The surface this binder covers is a mostly helical face of a VRR-NUC domain-containing protein found in metagenomes. It takes in a helix near the target's N-terminus, the loop just after it, the C-terminal helix and a neighboring loop, mixing hydrophobic side chains with charged and polar ones. The binder, an 87-residue miniprotein, meets it with two helices and the long loop between them.

Target sequence: MKRVTEETMLKGQVKDYLNIMGVFNYPVLQGMGAYKGIPDRIMHFKGQVHYLEIKKPKGELSPHQITFQEQCKEDKINYHVIRTIEDLQIIIEEQYNE

Starting binder: QELSKEEIEALLEYIMYEINELLEELKGYPPINQPPPPGAPPETEAEKARQRELMERLSRYFRLPRIVLDALDELEDEDDAARRRRQ

The predicted pose of the binder on its target:
């Protein structure tokens, strides 16, 4: 337990939760030709692509991650920073239009 | 009596461990919001009830990490302020 960082543990929890909820998702491996700043995980939810950047509670986005996030905002692409599993729960379970 | 930083960190580890255990057991059930895989036997009522119980327990744990992290953050801010006053 103590040999796994909070960020690494959260990444596993994000994956497991999405799979349990039946949400199609997949990781992006850094250093395999991936675009710099691309988030760690992508999910397909309610007809849209969502980028999930998983960070430690106090972790800052890198300059490349900030640039990627800004591009997503301009292009109206969903980009979320997940610092606890509750952040993801809100998107999946409790964030509905009336 | 207030918890120490070490006790709060241990509580966070416990909560994260409990979340992992619940998620691990839930992996043994069909995904929620998807049809069962082709050829899978139907879930029994006992299996459905267990899955619902596990989901309810999981949901109760989900907000705890943020609560504990906020408490840890407040304690660290107090320690930092005290160090600055001594310098």

The structures here are all computed, so read every effect on binding as a prediction and none as a measurement. Each candidate is compared with the parent sequence, the best design up to that point. Substitutions are always in the binder.

Q: What does E13D/N33W/R63N do to the starting design?

A: It is predicted to be harmless, ranking about level, and the parent sequence stays. In the binder's loop, N33 hydrogen-bonds to the backbone of target M21. W33 makes a backbone-to-backbone bond there and spreads its ring over target M21, V23, F45, I92 and Y96. Binder position 63 touches target E86 either way, and position 13 has no steady partner. The added hydrophobic contact brings no net gain in this combination.

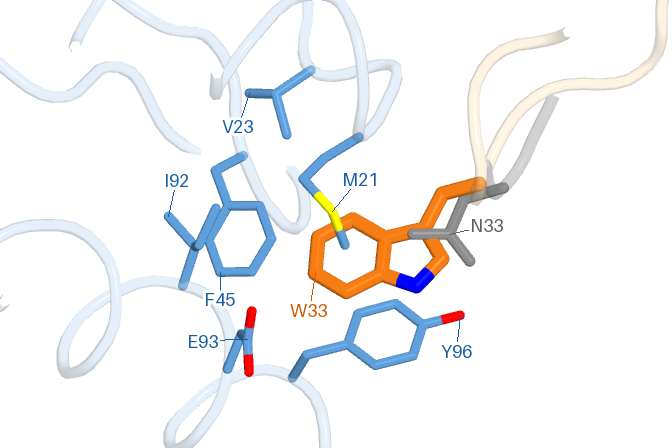
N33W near target M21, V23, F45, I92 and Y96, with the old side chain in gray, the new one in orange and target residues in blue. Only one of the repeated predictions is pictured each time, with dashes for its possible hydrogen bonds; only those that persist from model to model count as bonds in the text.

Q: How does L23V/Q34M/D73W fare?

A: It ranks far lower. L23, in the binder's first helix, nestles among target Q13, D16, Y17 and I20, while the shorter valine reaches only D16 and I20. M34 loses the hydrogen bond to target G22, and W73 trades a salt bridge with target K58 for contacts with E6 and K56. The whole binder shifts, and its hydrogen bonds to target Q13 disappear. Any of the substitutions could be responsible.

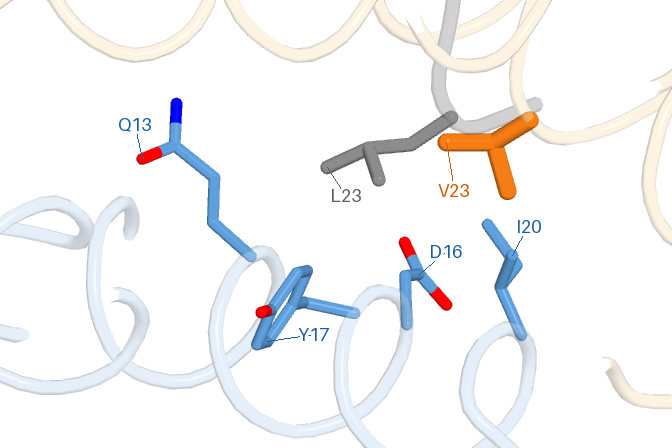
L23V beside target Q13, D16, Y17 and I20.

Q: What about L23H by itself?

A: The predicted effect is strongly negative. The candidate cannot be placed on the target with confidence, so there are no new contacts to read. Histidine is polar and flat, and probably a poor replacement for leucine against target Y17 and I20.

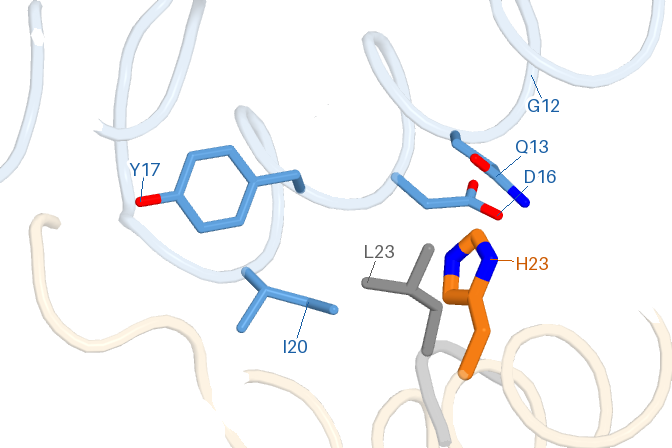
L23H overlaid on the parent's pose, near target G12, Q13, D16, Y17 and I20.

Q: What happens with P31K, in the binder's loop?

A: It is predicted to be helpful, and it becomes the parent sequence. Proline only grazes target N19, I20 and G22. Lysine hydrogen-bonds to the backbone of N19 and rests against G22. Backbone carbonyls at the end of a helix often need partners, and lysine can donate a hydrogen bond where proline cannot, which may explain the gain.

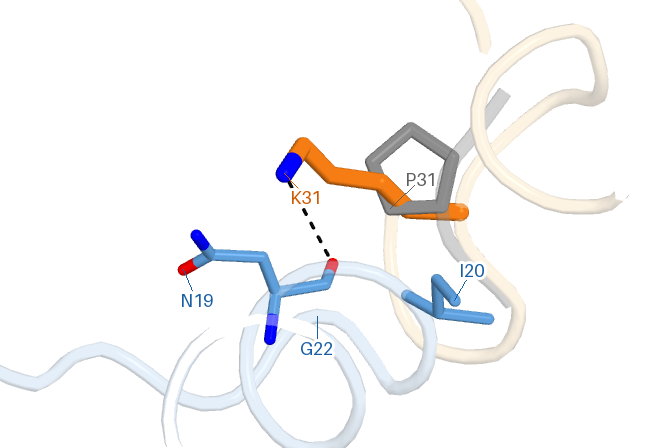
P31K next to target N19, I20 and G22.

Q: With K31 in place, where does E9D/L23M/F62Y land?

A: It ranks much lower. Binder M23 keeps leucine's neighbors and adds target I85. In the second helix, F62 lies against target Y17, I85 and Q89, whereas Y62 leaves Y17, touches E86 and hydrogen-bonds to E93. Binder S59 loses its bond to target Q89, and D9 merely brushes the target's N-terminus. The hydroxyl may draw the ring away from its hydrophobic seat, though this candidate cannot isolate that.

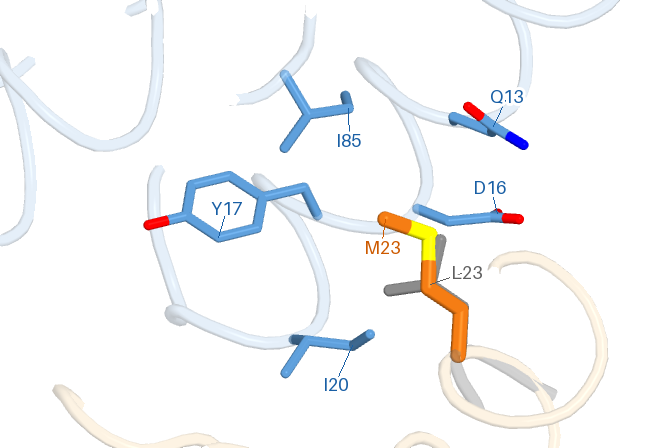
L23M among target Q13, D16, Y17, I20 and I85.

Q: And E9M alone, in the first helix?

A: It is predicted to be harmful. Binder E9 has no steady target contact, and methionine only skims target K2 and E6. Farther off, binder K31 loses its hydrogen bond to target N19. The local contacts do not explain the drop.

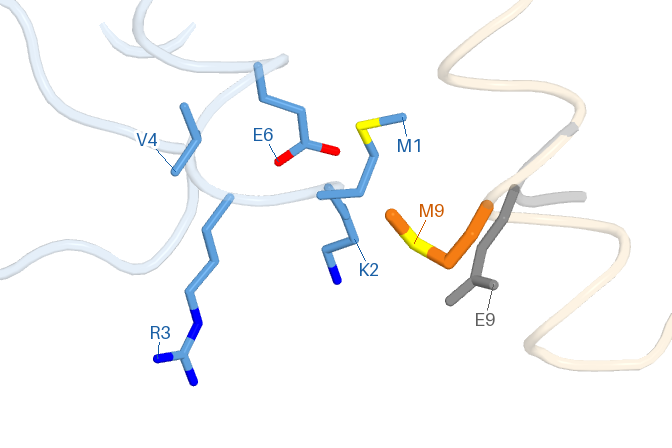
E9M near target M1, K2, R3, V4 and E6.

Q: What comes of L12R/L26A/R63P?

A: The predicted effect is large and negative, with no reliable placement of the binder. In the parent sequence, L12 has no steady partner, L26 leans on target I20 and R63 touches target E86. Alanine offers less hydrophobic surface, and proline tends to break helices. Since the earlier candidate with N63 held level, proline's effect on the backbone is a likelier problem than the loss of arginine.

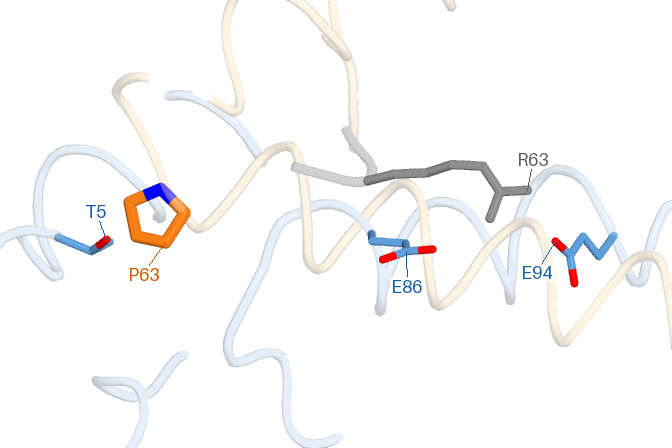
R63P overlaid on the parent's pose, with target T5, E86 and E94.

Q: How does E24Q/Q34D/D73E compare?

A: It ranks lower. Binder Q24 replaces a like-charge encounter with target D16 by a hydrogen bond, which looks favorable. But D34 loses glutamine's hydrogen bond to the backbone of target G22, and E73 touches target K58 without forming the salt bridge. Those losses may outweigh the gain.

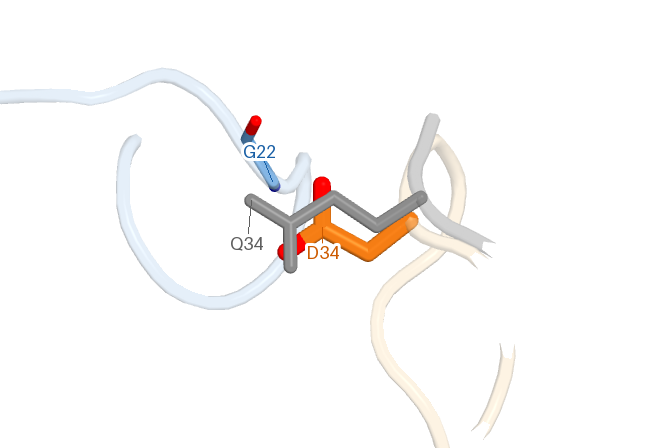
Q34D beside target G22.

Q: What is the verdict on M16N/N33L/Q34R?

A: It ranks higher, and all three substitutions join K31 in the parent sequence. Binder N16 stays against target M9 and hydrogen-bonds to Q13, where M16 had a backbone-mediated bond. L33 still touches target M21, now with a backbone-to-backbone bond, and R34 preserves the bond to the backbone of target G22. Binder K31 also settles against target N19 and I20, while E24 no longer crowds target D16. A better-seated loop is a plausible reason, but no single substitution can take the credit.

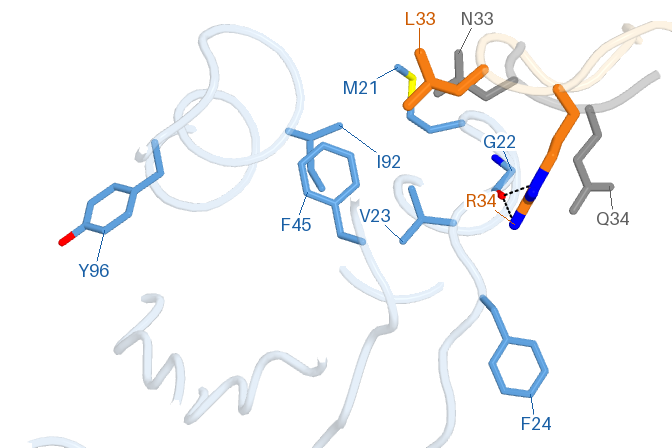
N33L and Q34R with target M21, G22, V23, F24, F45, I92 and Y96.

Q: Does I32V/E43Q/P65Q change the picture?

A: The predicted effect is about neutral, so the parent sequence stands. Binder V32 keeps isoleucine's backbone bond to target I20 and its contact with M21. Position 43 has no steady partner before or after. Q65 swaps proline's contact with target T84 for hydrogen bonds to Q13 and the backbone of I85, while the salt bridge from binder D73 to target K58 lapses. Gains and losses may cancel.

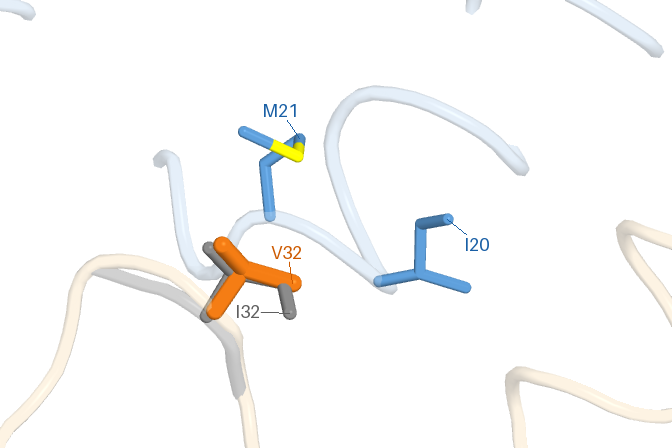
I32V against target I20 and M21.

Q: What does L69A do in the second helix?

A: It is predicted to be very harmful. Alanine still touches target P57, as leucine does, and the salt bridge to target K58 passes from binder D73 to D77. These small changes hardly account for such a fall. Leucine's bulk may be needed to cover the proline ring and hold the helix in position.

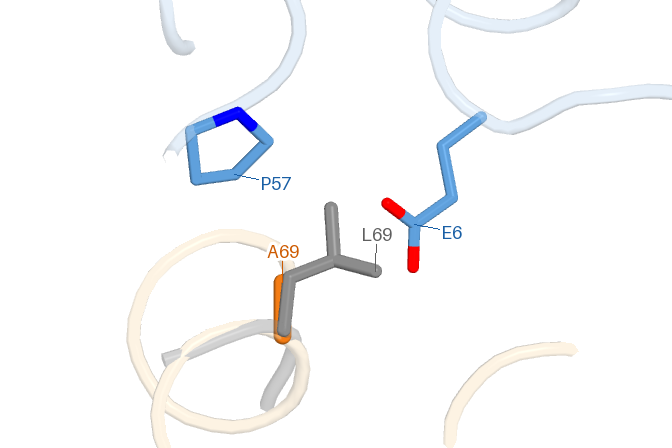
L69A near target E6 and P57, with the parent binder overlaid on the candidate's pose.

Q: How about I32V/L64I/P65Q?

A: This combination is predicted to be harmless, with no real gain, and is not kept. Binder V32 again retains its contacts with target I20 and M21, and Q65 again leaves T84 to bond with Q13. Position 64 has no steady target contact with either side chain, and binder K31 loosens against N19 and I20. Positions 32 and 65 appear to have some latitude.

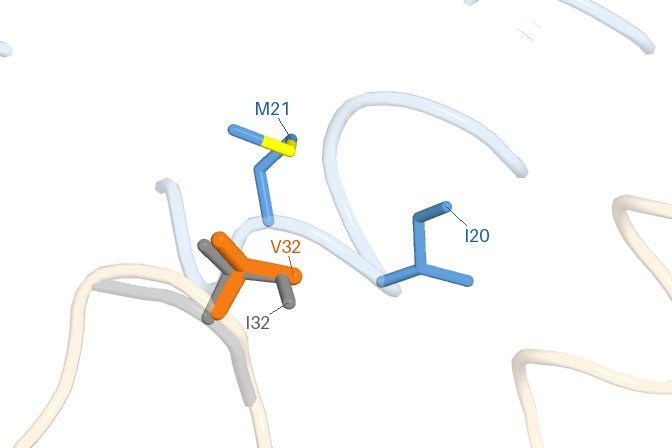
I32V alongside target I20 and M21.

Q: Where does R34G/F62Y/L69F rank?

A: Far lower than the parent sequence. Binder G34 loses the hydrogen bond to target G22. Y62 keeps target I85 and picks up Q13 but leaves Y17 and Q89, while F69 abandons P57 for K2, T5 and E6. Binder L23 also loses Y17, and N20 its bond to Q13. Both candidates with Y62 pull that ring off Y17, which is suggestive, although each carries other substitutions.

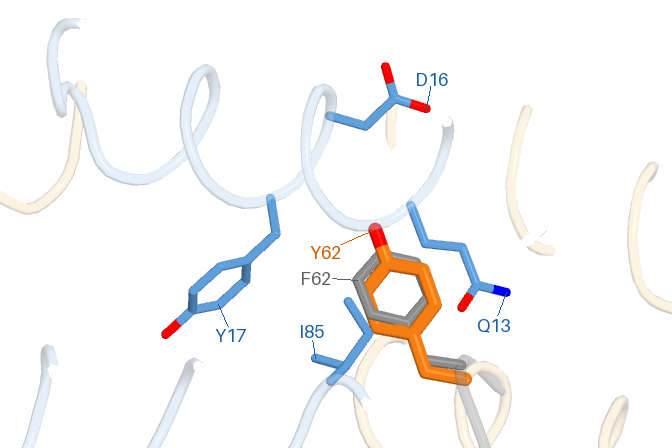
F62Y near target Q13, D16, Y17 and I85, with the parent binder overlaid on the candidate's pose.

Q: What is the effect of S59D?

A: It is predicted to be severely harmful, and the binder finds no dependable position. S59, in the second helix, hydrogen-bonds to target Q89. Aspartate is larger, cannot donate a hydrogen bond, and brings negative charge toward a target helix that carries E86, D87 and E93. Any of these could make it a poor fit.

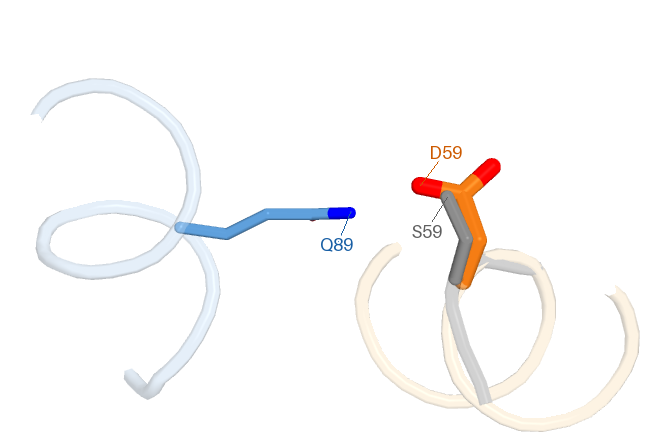
S59D overlaid on the parent's pose, beside target Q89.

Q: What follows from N20F/K27E/L69V?

A: The predicted effect is sharply negative, and the modeled complex is too uncertain to interpret. Judging from the parent sequence, phenylalanine removes the side chain that bonds to target Q13, glutamate turns a salt bridge with target D16 into likely repulsion, and valine offers less reach toward target P57. Their shares cannot be separated.

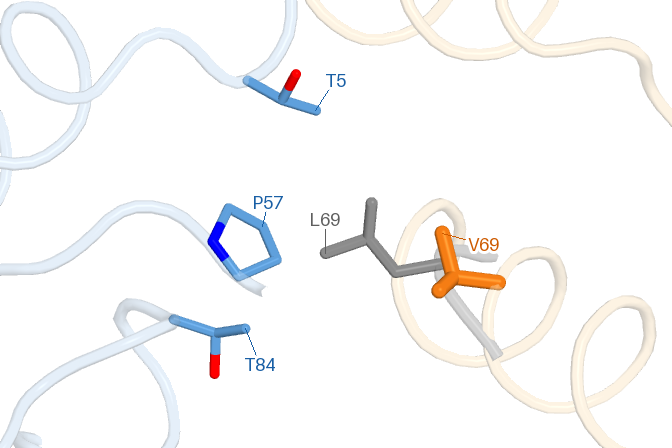
L69V overlaid on the parent's pose, near target T5, P57 and T84.

Q: How does L26F, in the first helix, turn out?

A: It ranks much lower. Phenylalanine contacts target I20 just as leucine does, so the contacts give no explanation. The rigid ring may fit poorly there or disturb the binder's own packing. Together with the poorly ranked A26 candidate, this hints at a preference for a medium-sized side chain.

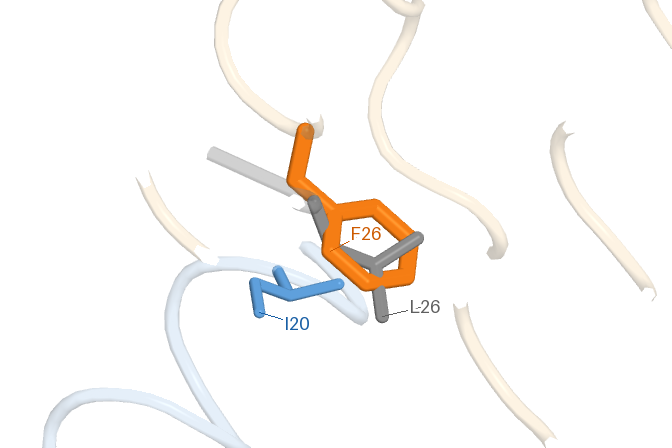
L26F against target I20.

Q: And L12F/P30I/R66N?

A: The predicted effect is heavily negative, and no trustworthy binding arrangement emerges. In the parent sequence, L12 has no steady target contact, P30 just brushes target I20, and R66 forms a salt bridge with target E86. Asparagine cannot supply that charge, and the other substitutions could alter the binder's fold or loop shape. The cause remains open.

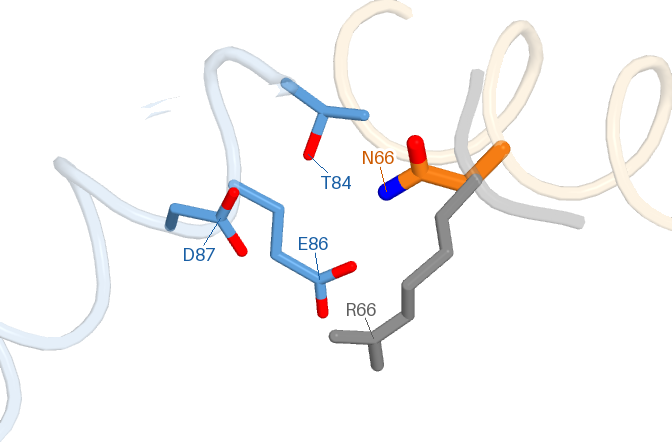
R66N overlaid on the parent's pose, near target T84, E86 and D87.

The best design overall is M16N/P31K/N33L/Q34R, which ranks higher than the start and has a confidently predicted interface.

Final binder: QELSKEEIEALLEYINYEINELLEELKGYPKILRPPPPGAPPETEAEKARQRELMERLSRYFRLPRIVLDALDELEDEDDAARRRRQ

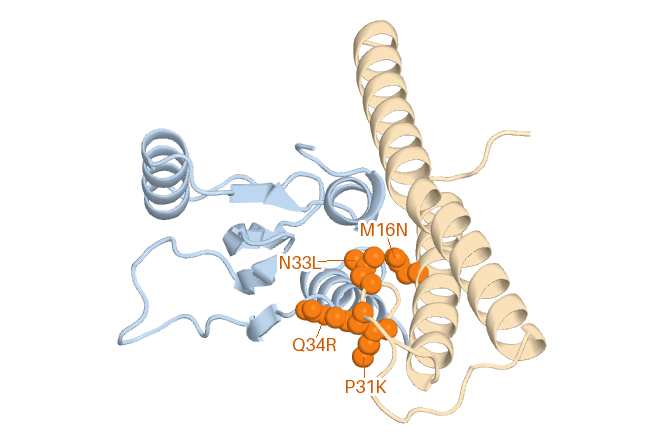
The final complex, with the target in pale blue, the binder in pale orange and side chains that differ from the start as orange spheres.

So what does this target want? Along its helix bearing Q13, D16, Y17 and I20, the predictions favor leucines at binder positions 23 and 26, hydrogen-bonding side chains such as N16 and N20 toward Q13, and a positive K27 opposite D16. The evidence is most direct for the leucines, since L23H and L26F each rank far lower on their own.

At target N19 through G22, the predictions favor a binder loop that satisfies exposed backbone. K31 is the one gain traced to a single substitution. Positions 32 and 33 bond through their backbones and tolerate different hydrophobic side chains, while position 34 seems best with a long hydrogen-bond donor such as arginine or glutamine.

On the binder's second helix, the favored pattern is a small, neutral S59 at target Q89, F62 against Y17 and I85, a positive R66 by E86, L69 over P57 and an acidic residue near K58. The predictions argue against aspartate at 59 and alanine at 69, and more tentatively against tyrosine at 62, a negative charge at 27 and proline at 63. They also give little reason to chase extra contacts at the expense of those already holding the binder in place.